The surface covered by this binder was mostly helical: two helices of an acylphosphatase from Desulfobulbales, with a neighbouring loop and a few strand residues at the edge. The binder was a nanobody, which we will number sequentially along its chain rather than by an antibody scheme. All the structures and binding effects you will meet came from computation, not from measurement.

The target sequence was: MSAQRMRALVHGQVQGVFFREHTRRQAHALDLRGWVRNRPDGTVETVFEGTPQSVSRMSSWLWLGSPMARVLRVETNEEVIGDLLPSGFEIRF

The starting nanobody was: EVQLVESGGGLVQAGESLRLSCAASGSSIATAAAGWYRQPPGKQREGVAAIDIFGTTDYAESVKGRFAISKANAKNTVYLQMNSLRPEDTAVYYCKVAANSRGYWGQGTQVTVSS

Backbone model:
Amino acid sequence: MSAQRMRALVHGQVQGVFFREHTRRQAHALDLRGWVRNRPDGTVETVFEGTPQSVSRMSSWLWLGSPMARVLRVETNEEVIGDLLPSGFEIRF
Amino acid sequence: EVQLVESGGGLVQAGESLRLSCAASGSSIATAAAGWYRQPPGKQREGVAAIDIFGTTDYAESVKGRFAISKANAKNTVYLQMNSLRPEDTAVYYCKVAANSRGYWGQGTQVTVSS
Repeated sequence: MSAQRMRALVHGQVQGVFFREHTRRQAHALDLRGWVRNRPDGTVETVFEGTPQSVSRMSSWLWLGSPMARVLRVETNEEVIGDLLPSGFEIRF
Repeated sequence: EVQLVESGGGLVQAGESLRLSCAASGSSIATAAAGWYRQPPGKQREGVAAIDIFGTTDYAESVKGRFAISKANAKNTVYLQMNSLRPEDTAVYYCKVAANSRGYWGQGTQVTVSS
């Protein structure tokens, strides 16, 4: 199966609510590589790569997020796989 | 199109239990993540409990040990079991389901806990 890479920008009350840690846990369970970070504008940005099925499931889960998050909108863009992602899934600061 | 209908709210006394139901239609929730949120009087909506796509649950600190979220895929329904209710649990409770790369909300059900 071919890999797919997705970039997502999560809007809402999504920082300071353990969103990044929960994203990493989901990514690990879905066997996705990539990263997640807080952006200065209050959004959470994540890039995740794996099977299309895992990418689709992660994209859906982001609409819920961590239990304390209030997700208002998720913007997704599929990316062309070119640059290497780090192995595993990491939280970036 | 996913539709969510919450039920099971009402007036109860402190220390009692309620079970909320969130019946989904229009799509299966078998692989969906879901959560319960509440809006106390005069406050913003806040997260209460979540169940992820693998069935792992997480809770707000104020409800840990008292509330339990679950999903019954055969009934296409998400539940929130609320035990040892306190007056501060008074709120409109909303179900949210994350599926089809979208978020869906129910209309809410009122829970009122009297001392």

At the outset, the binder's CDR2 lay against target Q26, A29, L30, R57 and P67, and its CDR3 against S60, W63, L64 and V71. CDR1 and the framework also reached target L64. Each variant made one substitution in the best design so far, which we will call the reference.

With A34Y, in CDR1, the binder likely ranked below the reference. The alanine had only grazed target L64, and with tyrosine the binder could not be placed reliably. Perhaps the ring had no room there. We kept the alanine.

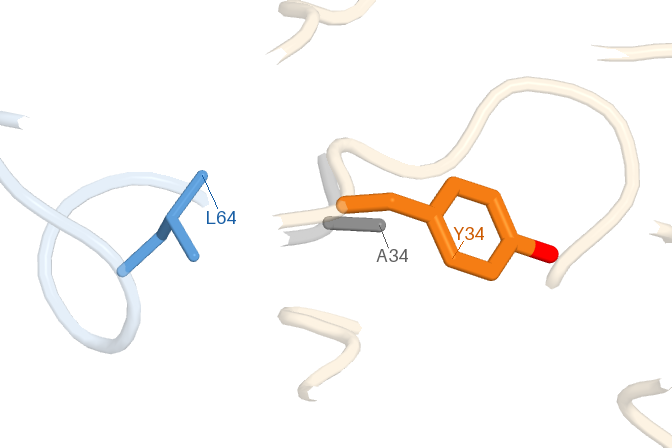
A34Y near target L64, with the old side chain in gray, the new one in orange and target residues in blue. These views use one predicted model apiece and draw its polar contacts as dashes; the description keeps to bonds found in a majority of the models.

Against the target, the S101N variant was predicted to perform better than the reference. This CDR3 serine had hydrogen-bonded to target S60 and W63 through its backbone. Asparagine preserved those bonds and added a side-chain hydrogen bond to W63, plausibly because its amide reached farther than a hydroxyl. This became the reference.

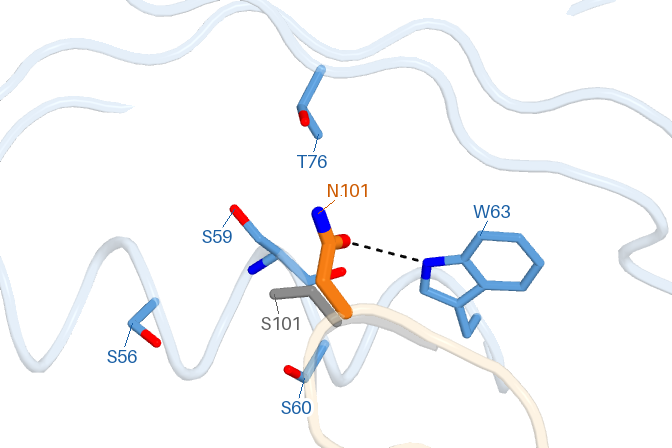
S101N with target S59, S60 and W63.

Predicted binding strength for the T31D variant was higher than for the reference. In CDR1, threonine had hardly met target R57, whereas aspartate formed a salt bridge with it. Pairing a negative charge with that arginine probably explained the gain. The reference now carried both D31 and N101.

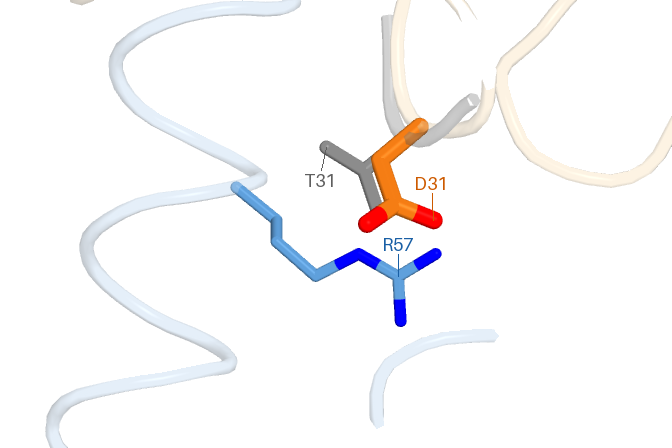
T31D beside target R57.

Carrying N101A, the binder formed a modelled interaction that was weaker than that of the reference. The backbone bonds to target S60 and W63 survived, but a methyl group could not supply the side-chain bond to W63. Asparagine stayed.

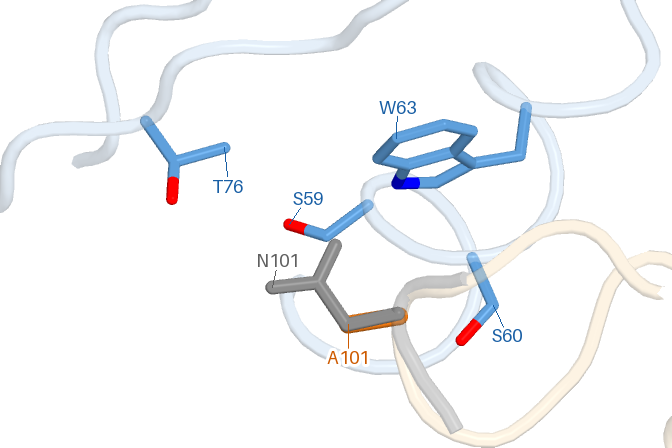
N101A with target S60 and W63.

With D58Y, in CDR2, the binder likely ranked alongside the reference. In the reference, the aspartate made a salt bridge with target R25 and rested on P67. Tyrosine lay against H22, R25 and P67 and hydrogen-bonded to R25. Broader contact apparently offset the lost charge pair, and without a gain we kept aspartate.

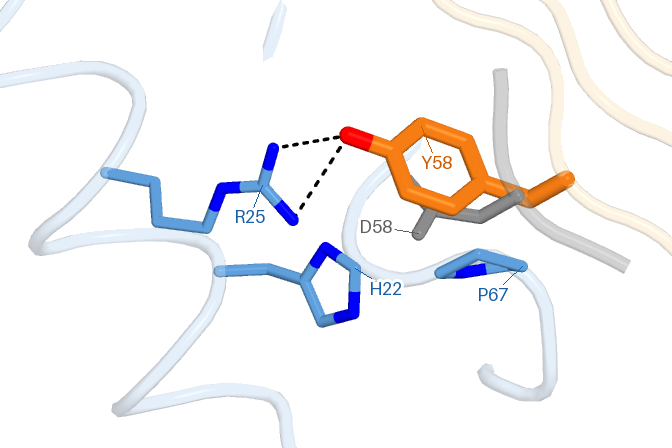
D58Y among target H22, R25 and P67.

The A33P variant was predicted to perform far worse than the reference. This CDR1 alanine had sat against target L64. Proline touched both L64 and W61, but binder N101 lost its side-chain bond to W63. Proline restricts the backbone, so it may have shifted how the loops met the helix.

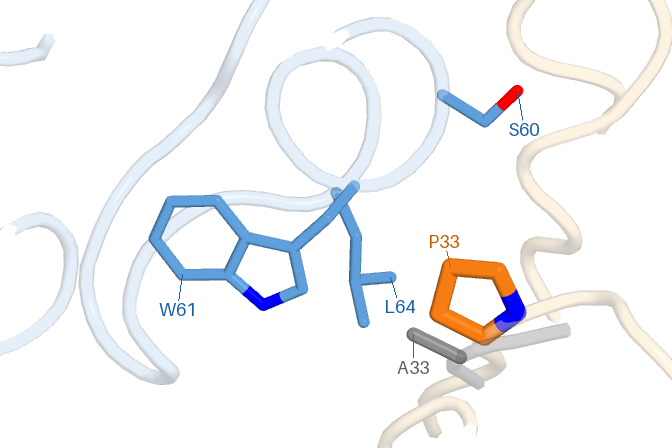
A33P near target W61 and L64.

Computed binding strength for F54Y was much lower than for the reference. The CDR2 phenylalanine had covered target A29 and L30. Tyrosine did too, adding a hydrogen bond to the backbone of A29, while binder D58 gained one to target H22. The contacts did not explain the drop.

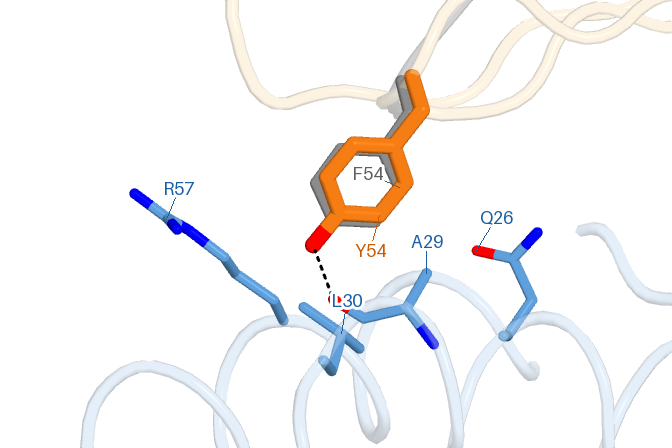
F54Y against target A29 and L30.

Carrying N101S, the binder was expected to interact more weakly than the reference. Restoring the original serine, now with D31 present, left the backbone bonds to target S60 and W63 but removed the side-chain bond to W63. That supported our earlier reading of asparagine.

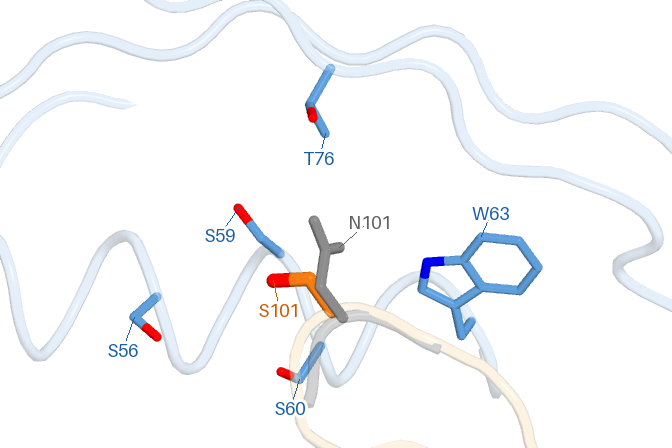
N101S with target S60 and W63.

With G35Y, the binder likely ranked far below the reference. This CDR1 glycine had been in faint contact with target L64, and the tyrosine variant yielded no dependable arrangement of the complex. The spot was probably too tight for a large side chain.

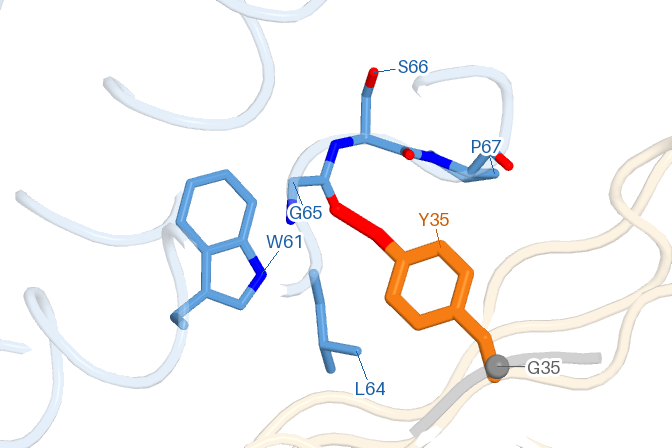
G35Y near target W61, L64 and P67.

Against the target, N101T was predicted to perform worse than the reference. Threonine retained the backbone bonds to target S60 and W63 but, like serine and alanine, made no side-chain bond to W63. Being polar was apparently not enough; the amide's reach and geometry seemed to matter.

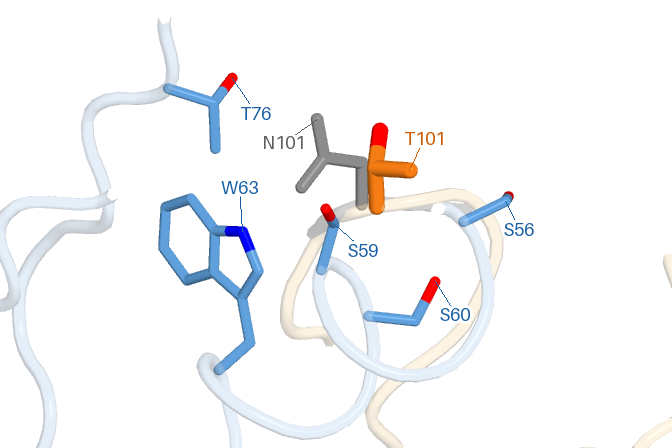
N101T with target S60 and W63.

Modelled binding strength for F54W fell far below that of the reference. Tryptophan still lay on target A29 and L30, and binder D58 again gained a hydrogen bond to target H22. The contacts offered no clear cause, though both enlarged rings may have nudged CDR2 out of its preferred seat.

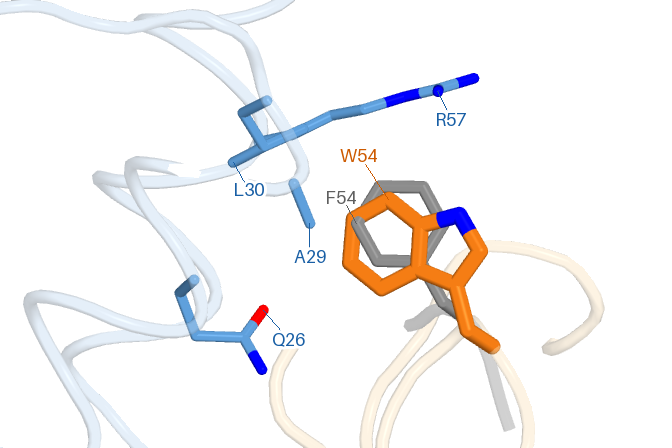
F54W against target A29 and L30.

Carrying F54L, the binder formed a predicted interaction weaker than that of the reference. Leucine kept contact with target A29 but lost L30. Taken with the larger rings, this suggested a close size preference: phenylalanine spanned both nonpolar residues without extra bulk.

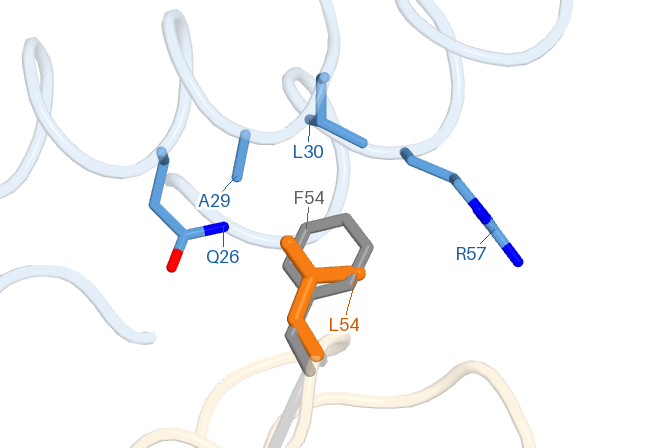
F54L near target A29 and L30.

With A98Y, in CDR3, the binder likely ranked well below the reference, by a large margin. Alanine had nestled against target W63 and L64; with tyrosine, no trustworthy binding position emerged. A methyl group may already have filled the available space.

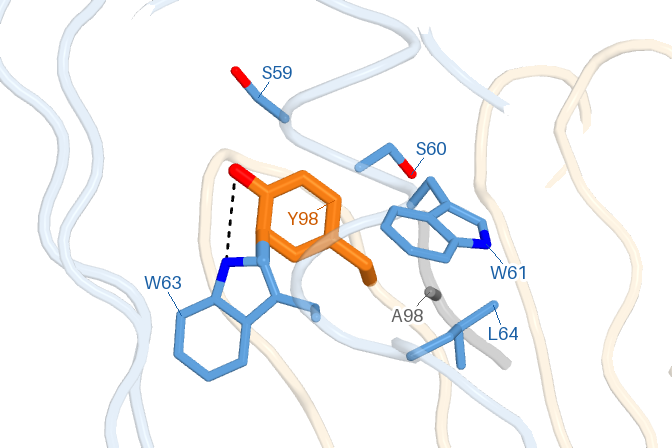
A98Y near target W63 and L64.

The G103E variant was predicted to perform worse than the reference. This CDR3 glycine had just brushed target W63, and glutamate made fuller contact with it. Elsewhere, however, binder Y37 lost target L64, binder K96 lost its bond to the backbone of target V71, and binder N101 lost its side-chain bond to W63. The added side chain seemed to unsettle the surrounding interface.

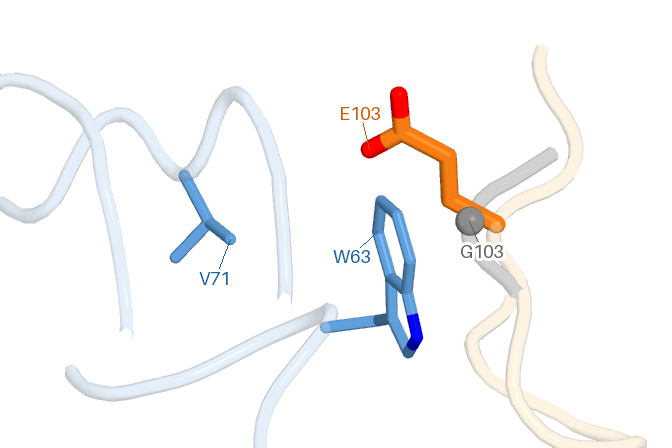
G103E near target W63 and V71.

Computed binding strength for I53Q was about level with the reference. The CDR2 isoleucine had leaned on target L30 and R57, and glutamine traded that for a hydrogen bond to the backbone of R57. The exchange appeared roughly even, so isoleucine stayed.

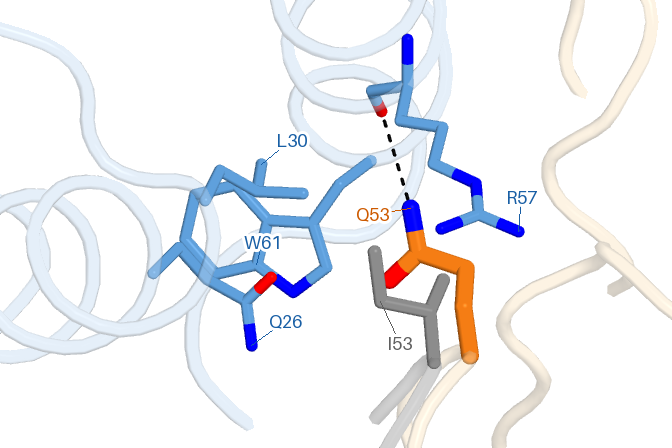
I53Q near target L30 and R57.

Carrying D52I, the binder formed a modelled interaction far weaker than that of the reference. This CDR2 aspartate had rested against target Q26. Isoleucine touched Q26 and W61, binder A33 also reached W61, and binder D58 gained a hydrogen bond to H22. But binder A50 lost target P67, and the bonds from binder K96 to the V71 backbone and from the N101 side chain to W63 disappeared. The branched, nonpolar side chain may have tilted the whole binder.

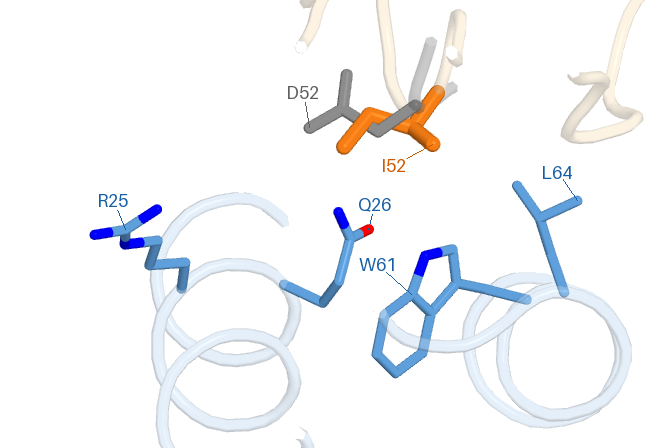
D52I near target Q26 and W61.

With G103L, the binder likely ranked far below the reference. Where glycine had skimmed target W63, leucine left the complex without a credible placement. Since glutamate had also fared poorly, this position seemed to need either glycine's small size or its backbone freedom.

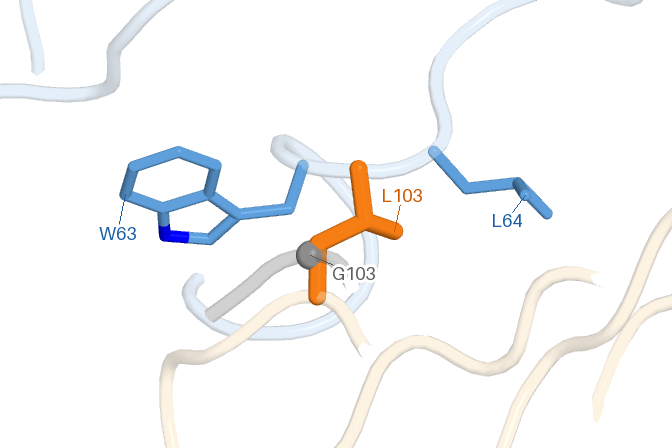
G103L near target W63 and L64.

The best design overall therefore carried T31D and S101N. It was predicted to bind far better than the start, with moderate confidence in the modelled interface.

Its sequence was: EVQLVESGGGLVQAGESLRLSCAASGSSIADAAAGWYRQPPGKQREGVAAIDIFGTTDYAESVKGRFAISKANAKNTVYLQMNSLRPEDTAVYYCKVAANNRGYWGQGTQVTVSS

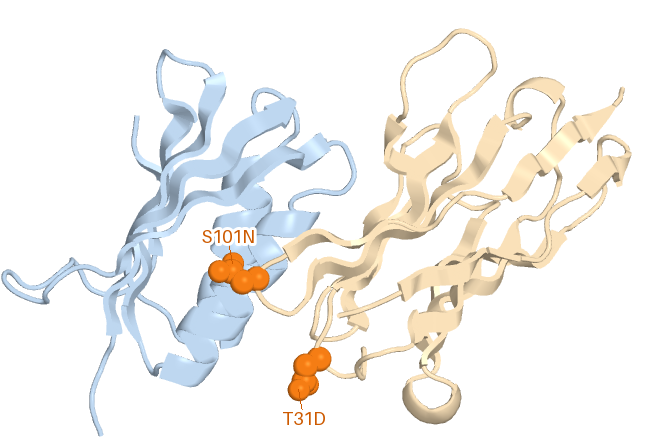
The whole final complex, with the target in pale blue, the binder in pale orange and the side chains of T31D and S101N as orange spheres.

So what did this target want? The predictions favored a close fit around target W63 and L64, supplied by binder A33, Y37, K96 and A98, with K96 also bonding to the target backbone. They favored asparagine at binder 101, to bond with W63, and an acidic side chain at 31, opposite target R57. In CDR2, they preferred phenylalanine at 54 over target A29 and L30, and aspartate rather than isoleucine at 52 beside target Q26. There was more latitude at 53, with isoleucine or glutamine, and at 58, with aspartate or tyrosine facing target R25.

What they disfavored was bulk in place of the small binder residues at 34, 35, 98 and 103, proline at 33, and a larger or smaller side chain at 54. Extra contacts alone were a poor guide: the predicted gains came from well-placed polar partners that left the existing fit intact.